# Side-chain changes in a nanobody against an MmpS family protein

The target is an MmpS family membrane protein from Micromonosporaceae, and the sequence used may represent a single domain of it.

Target sequence: MKRVMATVLIGATVLLSGACGSGDGGKHGEITYEVSGESGATADVTRVLPPEEGGNSSVTFAAQKLPLSQNARISKGTFEVRATASKGAATCRIVVDGKEADKRTGAPGKEVTCKATVAES

Starting nanobody: QVQLQESGGGLVQAGGSLRLSCAASERTFSTYSIGWFRQAPGREREFLAQITSDGENKYYAESVKDRTTISRDNAKNTVYLEMNNLNADDTGIYFCAAIRRPFRFSSSSYDYWGQGTQVTVSS

Computed backbone of the complex, before any changes:
């Protein structure tokens, strides 16, 4: 399997979103982290992990090819992605249940941070 | 099934480096992503790094990313962990573990574990 297929399969929502969980119909259940930048750039991308994935820790995904998209299933909480591009500026974006929750573009060479808080209702 | 063996532990001086190896004899080793964990006395196992089966992607705990390198040589069925600038907080038992699907960082997600190798950092 190519890495594009693996990335899509890691987001269990690909298998479920054919019937539910995609688009703007649900309030919870899916988050997408996006990072983009100039052509050919890579980025170190850091995510704060929810308790069920490693609890209270942050993991850095080294030298990720851009654009990057990562899906995860979620419950309520605070979600964060940070990115520093190998060249130029990085743009991060967080989408919750198909709706953009945050989007920011950093200065060239600087870390950019996107955050979202998903409340109980 | 994969039987994993760590090596390279021992006594290290503060400020020094460790270089650990994780090996298996089974050819299916190359189809697994490999993670490194450590367990300090009285603490739970802590994720350090993961490398995908093809070596294309590497993931690091943020707390150690600046001084840690994970790599693999599938021809030798071996994954390596290098960590520099050690201090007393790095003392503990270091484990490698195998998982079919990458992008999982909880110790409970890993299928096979080595027995661990002790690293002790002295001043």
């Amino acid at each position: 399997m190519k890495r594009v297929m693996a990335t899509v399969l890691i987001g269990a929502t690909v298998l479920l979103s054919g019937a539910c969980g995609s688009g703007d119909g649900g309030k919870h259940g899916e988050i997408t982290y996006e990072v983009s930048g100039e052509s050919g750039a890579t980025a170190d991308v850091t995510r704060v992990l929810p308790p069920e994935e490693g609890g209270n820790s942050s993991v850095t995904f080294a030298a990720q090819k851009l654009p990057l998209s990562q899906n995860a299933r979620i419950s309520k909480g605070t979600f964060e992605v940070r990115a520093t591009a190998s060249k130029g500026a990085a743009t991060c974006r967080i989408v919750v249940d198909g709706k953009e929750a945050d989007k920011r573009t950093g200065a060239p060479g600087k870390e950019v941070t996107c955050k979202a808080t998903v409340a109980e209702s | 099934q994969v039987q994993l063996q760590e090596s390279g532990g021992g006594l290290v001086q503060a400020g020094g480096s460790l270089r650990l190896s994780c090996a298996a004899s089974e050819r299916t080793f190359s189809t697994y992503s490999i993670g490194w964990f450590r367990q300090a006395p009285g603490r739970e196992r802590e994720f350090l790094a993961q490398i995908t089966s093809d070596g294309e992607n590497k993931y690091y705990a943020e707390s150690v990313k600046d001084r840690t390198t994970i790599s693999r040589d599938n021809a030798k069925n071996t994954v390596y962990l290098e960590m520099n600038n050690l201090n007393a907080d790095d003392t503990g038992i270091y484990f490698c573990a195998a998982i079919r699907r990458p992008f999982r960082f909880s110790s409970s997600s890993y299928d096979y574990w080595g027995q661990g190798t002790q690293v002790t950092v002295s001043s």

Numbering runs sequentially along each chain rather than by an antibody scheme. The site centres on the target strand from Ser58 to Phe61, with Thr46, Leu49 and Arg82 on nearby strands. It is flanked by a short helix and loop (Pro51 to Gly55) and by a loop carrying Ala62 and Gln64. All complexes are modelled, and the binding outcomes are predicted from them rather than measured.

In the starting design, binder Lys58, Tyr60 and Glu62 form backbone hydrogen bonds with target Ala62, Thr60 and Ser58, respectively. Side chains from CDR2 and CDR3 lie against the same region.

## CDR3 at the strand and helix

The binder change Phe105Met is predicted to weaken binding greatly. Phe105 rests against target Leu49, Val59 and Phe61, whereas the methionine variant cannot be placed reliably on the target. Methionine is also hydrophobic, so this patch may need the breadth and rigidity of a ring. Phe105 stays.

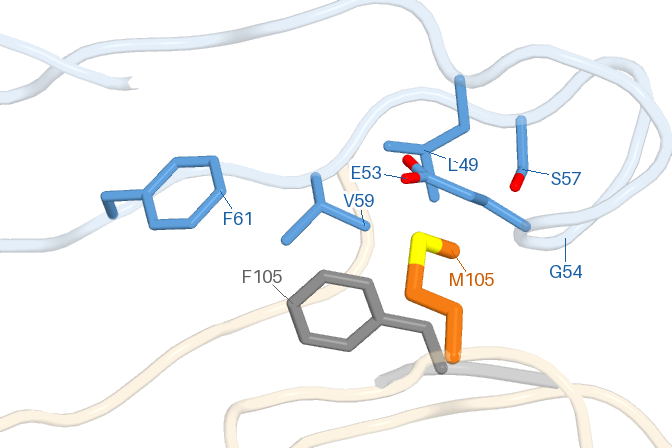
Phe105Met laid onto the earlier pose, with the old side chain gray, the new one orange and target residues, including Leu49, Val59 and Phe61, blue. Only one of the repeated predictions is pictured each time, with dashes for its possible hydrogen bonds; some don't hold up in repeat predictions, and the text doesn't count them.

Ser106Tyr ranks far worse than the starting design. The serine backbone hydrogen-bonds to that of target Glu53, but with tyrosine no dependable binding mode emerges. A large, rigid ring may be hard to fit beside the helix, and the change is dropped.

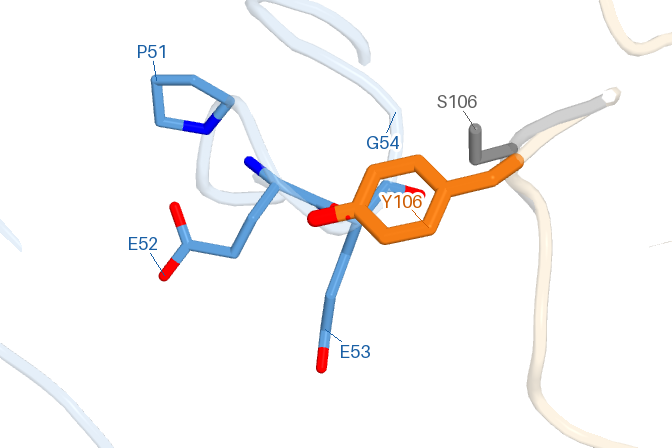
Ser106Tyr laid onto the earlier pose beside target Pro51, Glu52, Glu53 and Gly54.

## The edges of the interface

With Asn57Asp, in CDR2, predicted affinity rises. Both side chains hydrogen-bond to target Gln64, while elsewhere the backbone bond between binder Ser106 and target Glu53 is lost. The carboxylate may be a better acceptor for the glutamine amide, although the contacts alone do not account for the gain. This variant becomes the best design so far.

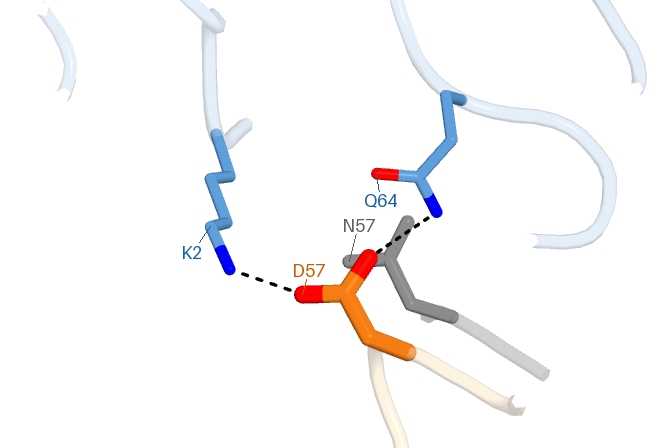
Asn57Asp with target Gln64 and Lys2.

Arg101Leu, in CDR3, is predicted to be neutral. Neither residue keeps a lasting contact with the target, which probably explains why removing the charge matters little. Arginine is retained.

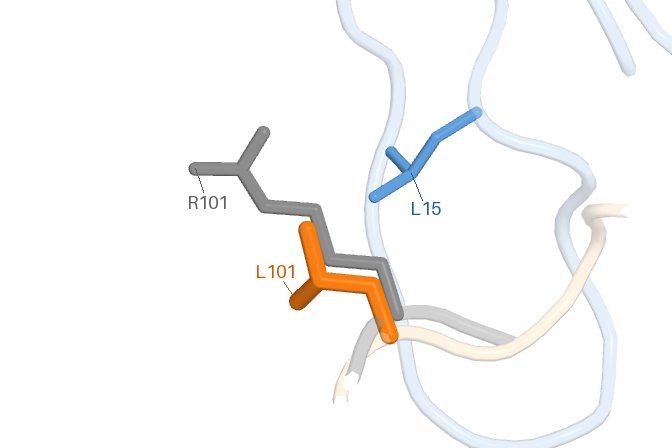
Arg101Leu with target Leu15.

## The hydrophobic patch around target Phe61

Phe105Leu ranks far below the best design so far. In that design, Phe105 covers target Leu49, Val59 and Phe61 and also makes a backbone hydrogen bond to target Glu53. Leucine leaves the binding mode uncertain, perhaps because a smaller, branched side chain cannot span the patch, and it is not adopted.

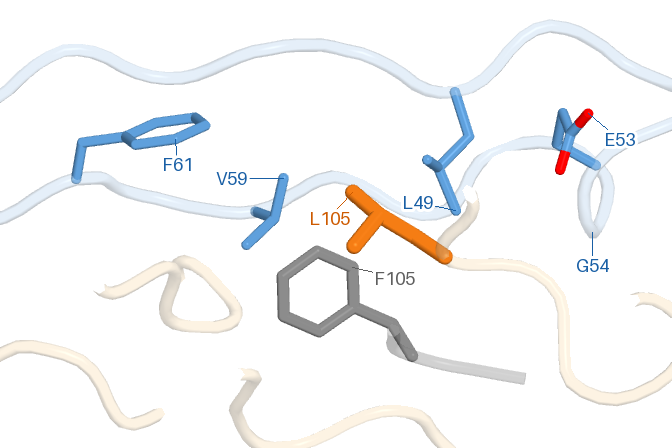
Phe105Leu with target Leu49, Glu53, Val59 and Phe61.

The paired change Tyr59Phe/Phe103Tyr is predicted to be beneficial. Binder residue 59, in CDR2, contacts target Phe61 both before and after losing its hydroxyl. Residue 103, in CDR3, gains a hydroxyl and stays against target Phe61, but no longer meets target Ile10. These contacts offer no clear reason for the gain, and this variant alone cannot assign it to either change. Both are carried forward with Asp57.

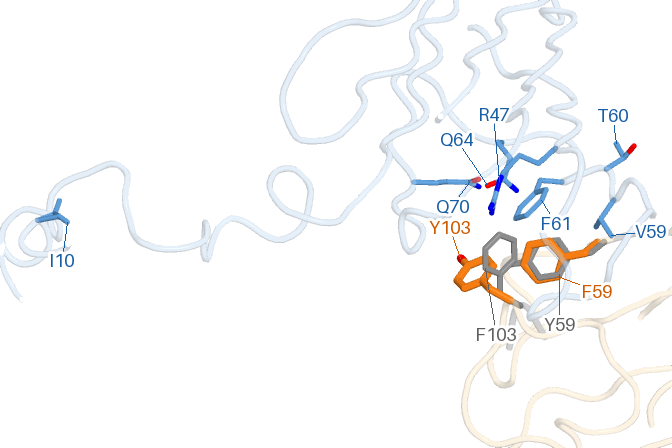
Tyr59Phe/Phe103Tyr with target residues including Ile10, Val59, Phe61 and Gln70.

Predicted affinity falls sharply with Phe105Asp. The ring that lies on target Leu49, Val59 and Phe61 gives way to a short, charged group, and the complex has no well-defined arrangement. Burying a carboxylate on this nonpolar surface is probably costly, and phenylalanine remains.

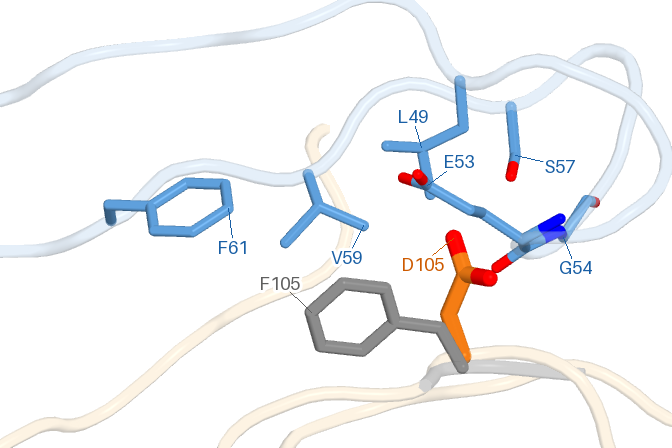
Phe105Asp laid onto the earlier pose near target Leu49, Glu53, Val59 and Phe61.

## CDR2 and CDR3 along the strand and Gln64 loop

Asp57Ser is predicted to be strongly deleterious. Aspartate hydrogen-bonds to target Gln64, whereas serine only grazes it. The shorter side chain appears unable to bridge the gap, and Asp57 is kept.

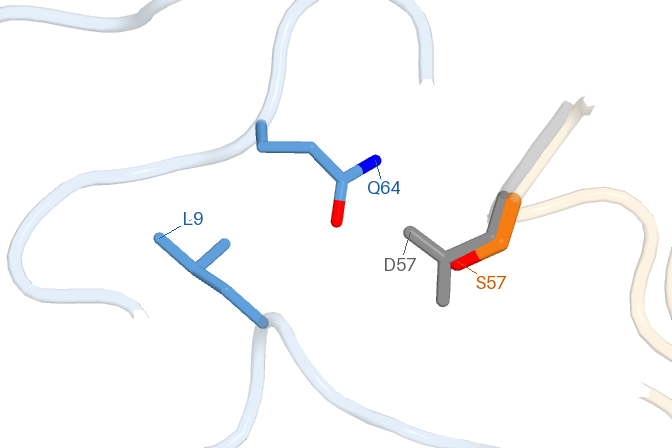
Asp57Ser with target Gln64 and Leu9.

Phe59Glu/Phe105Lys ranks far worse and is set aside. Both original rings touch target Phe61, with Phe105 also reaching Leu49 and Val59, while the variant finds no reliable placement. Charges are likely to suit this surface poorly, though the effects of the two changes cannot be separated.

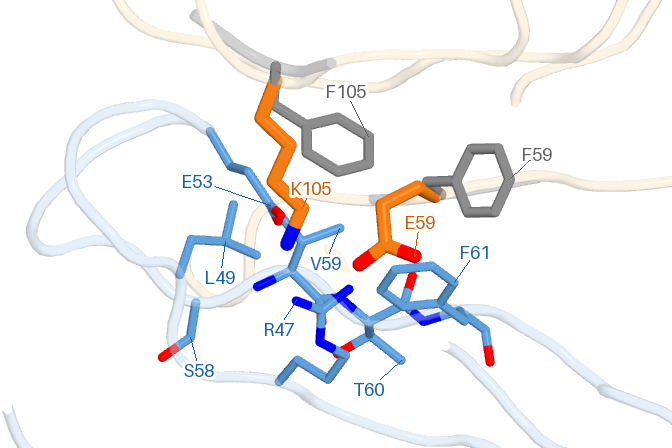
Phe59Glu/Phe105Lys laid onto the earlier pose near target Arg47, Leu49, Val59 and Phe61.

For Asp57Gln/Lys58Val, predicted affinity drops steeply. Binder Asp57 bonds to target Gln64 and the Lys58 backbone pairs with target Ala62, but the variant's position is too uncertain to assign contacts. Glutamine may be too long, or branched valine may disturb the local backbone. Either or both could be responsible, and neither is kept.

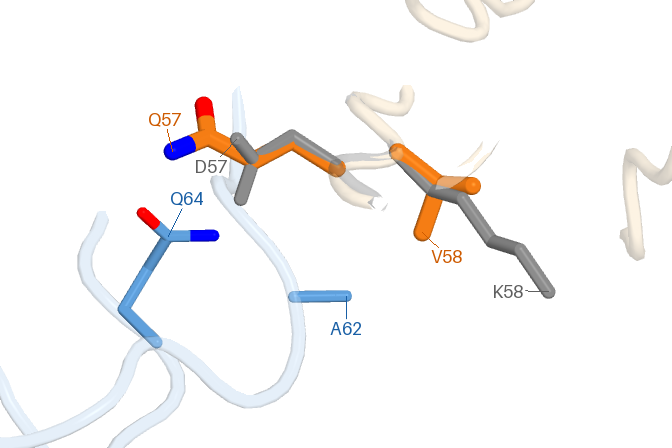
Asp57Gln/Lys58Val laid onto the earlier pose beside target Ala62 and Gln64.

## CDR3 from target Phe61 to the helix

The reversion Tyr103Phe is predicted to weaken binding. Tyrosine sits against target Phe61, while phenylalanine here holds no persistent target contact. This isolates a benefit of Tyr103 when the binder carries Phe59. No hydrogen bond from its hydroxyl to the target is seen, so it may help indirectly by positioning the ring. Tyr103 stays.

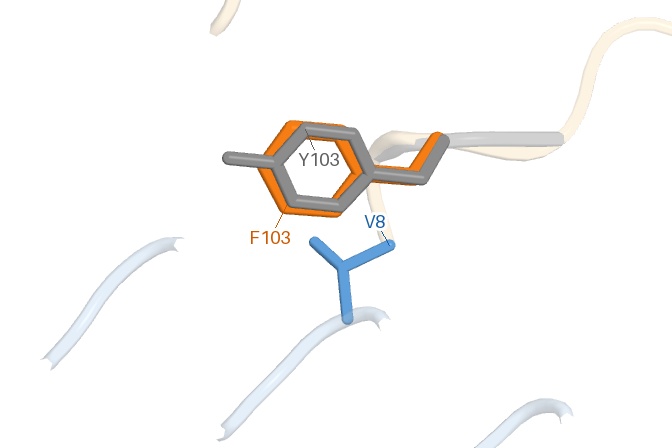
Tyr103Phe with target Val8, the earlier binder laid onto the new pose.

Ser106Leu ranks better and is carried forward. Serine by now only brushes target Glu53 and Gly54, whereas leucine settles against both. Glycine leaves its backbone exposed and glutamate has nonpolar methylene groups, so an aliphatic side chain can plausibly pack here where the larger tyrosine fits poorly.

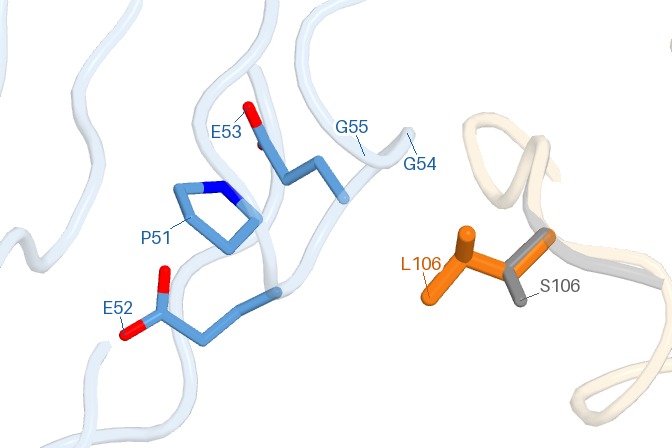
Ser106Leu beside target Pro51 to Gly55, the earlier binder laid onto the new pose.

Phe105Leu, now made alongside Phe59, Tyr103 and Leu106, is again predicted to be strongly deleterious. Phenylalanine holds its contacts with target Leu49, Val59, Phe61 and the Glu53 backbone, while leucine yields no trustworthy complex. The intervening gains do not appear to compensate for losing the ring, which is retained.

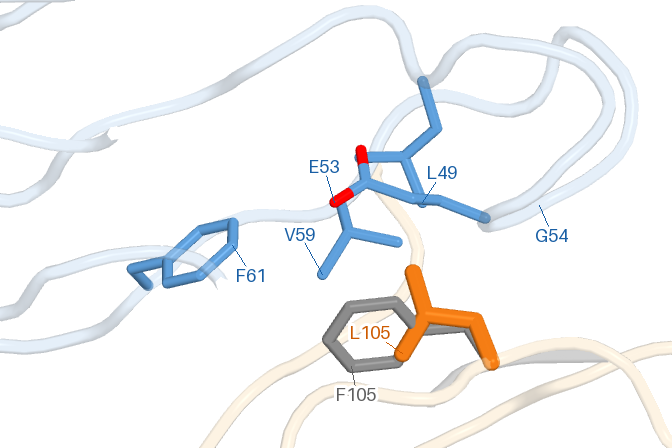
Phe105Leu laid onto the earlier pose near target Leu49, Glu53, Gly54, Val59 and Phe61.

## Binder position 59 over the strand

With Phe59Asn, predicted affinity falls markedly. Both residues lie against target Phe61, so the loss of a partner does not explain the result. A small polar amide probably complements that ring less well than a hydrophobic group does. The change is discarded.

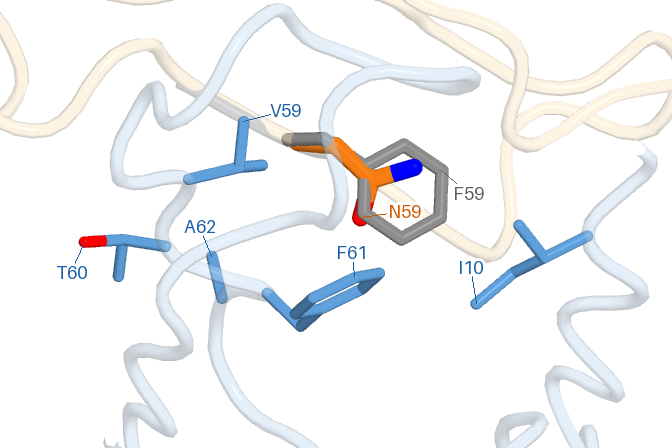
Phe59Asn with target Val59, Thr60, Phe61 and Ala62.

Phe59Met is predicted to strengthen binding. Methionine preserves the contact with target Phe61 and also reaches target Val59. Its flexible, nonpolar chain may follow the strand surface more closely than a flat ring can. Met59 enters the best design so far.

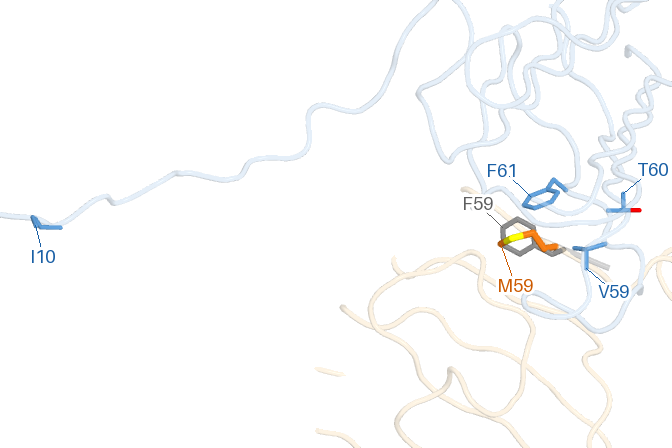
Phe59Met with target Ile10, Val59, Thr60 and Phe61.

Met59Trp ranks far worse. Where methionine fits against target Val59 and Phe61, tryptophan gives no settled binding mode. The bulky indole may crowd the strand and disrupt the backbone pairing of neighbouring binder Lys58 and Tyr60. Methionine is kept.

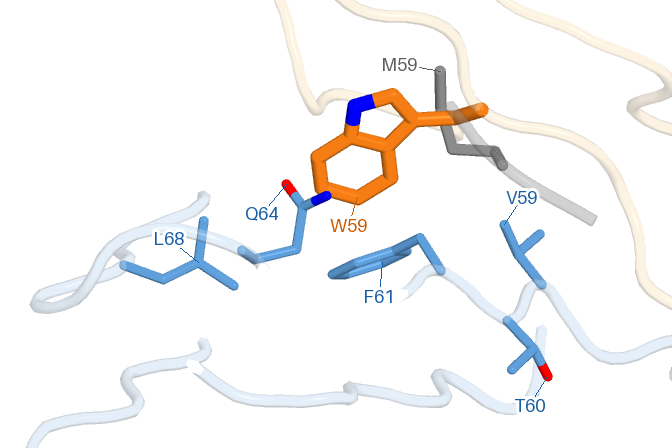
Met59Trp with target Val59, Thr60, Phe61, Gln64 and Leu68.

## The resulting interface

The best design overall is Asn57Asp/Tyr59Met/Phe103Tyr/Ser106Leu. It ranks far better than the starting nanobody, and its interface is predicted with confidence.

Final nanobody: QVQLQESGGGLVQAGGSLRLSCAASERTFSTYSIGWFRQAPGREREFLAQITSDGEDKMYAESVKDRTTISRDNAKNTVYLEMNNLNADDTGIYFCAAIRRPYRFLSSSYDYWGQGTQVTVSS

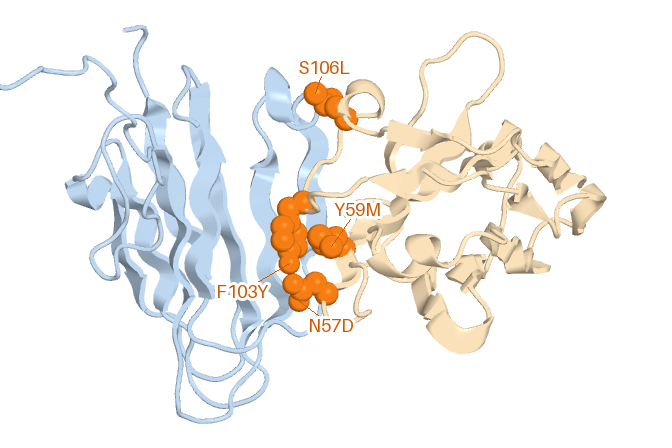
The whole final complex, with the target pale blue, the binder pale orange and the side chains that differ from the start as orange spheres.

The predictions favor a binder that pairs with the target strand and covers its hydrophobic face. Binder Lys58, Tyr60 and Glu62 supply the backbone pairing, and Glu62 adds a salt bridge to target Arg82. Framework Phe47 and Lys65 rest on target Val59 and Thr60, respectively. None of these binder residues is varied alone, so their side-chain preferences remain open.

Over target Leu49, Val59 and Phe61, the favored binder residues are phenylalanine at 105, flexible and nonpolar methionine at 59, and tyrosine at 103. At the flanks, the predictions prefer aspartate at 57 to hydrogen-bond with target Gln64, and leucine at 106 to pack against target Glu52, Glu53 and Gly54. They argue against replacing the ring at 105 with an aliphatic or charged group, placing asparagine or tryptophan at 59, shortening 57 to serine, or enlarging 106 to tyrosine.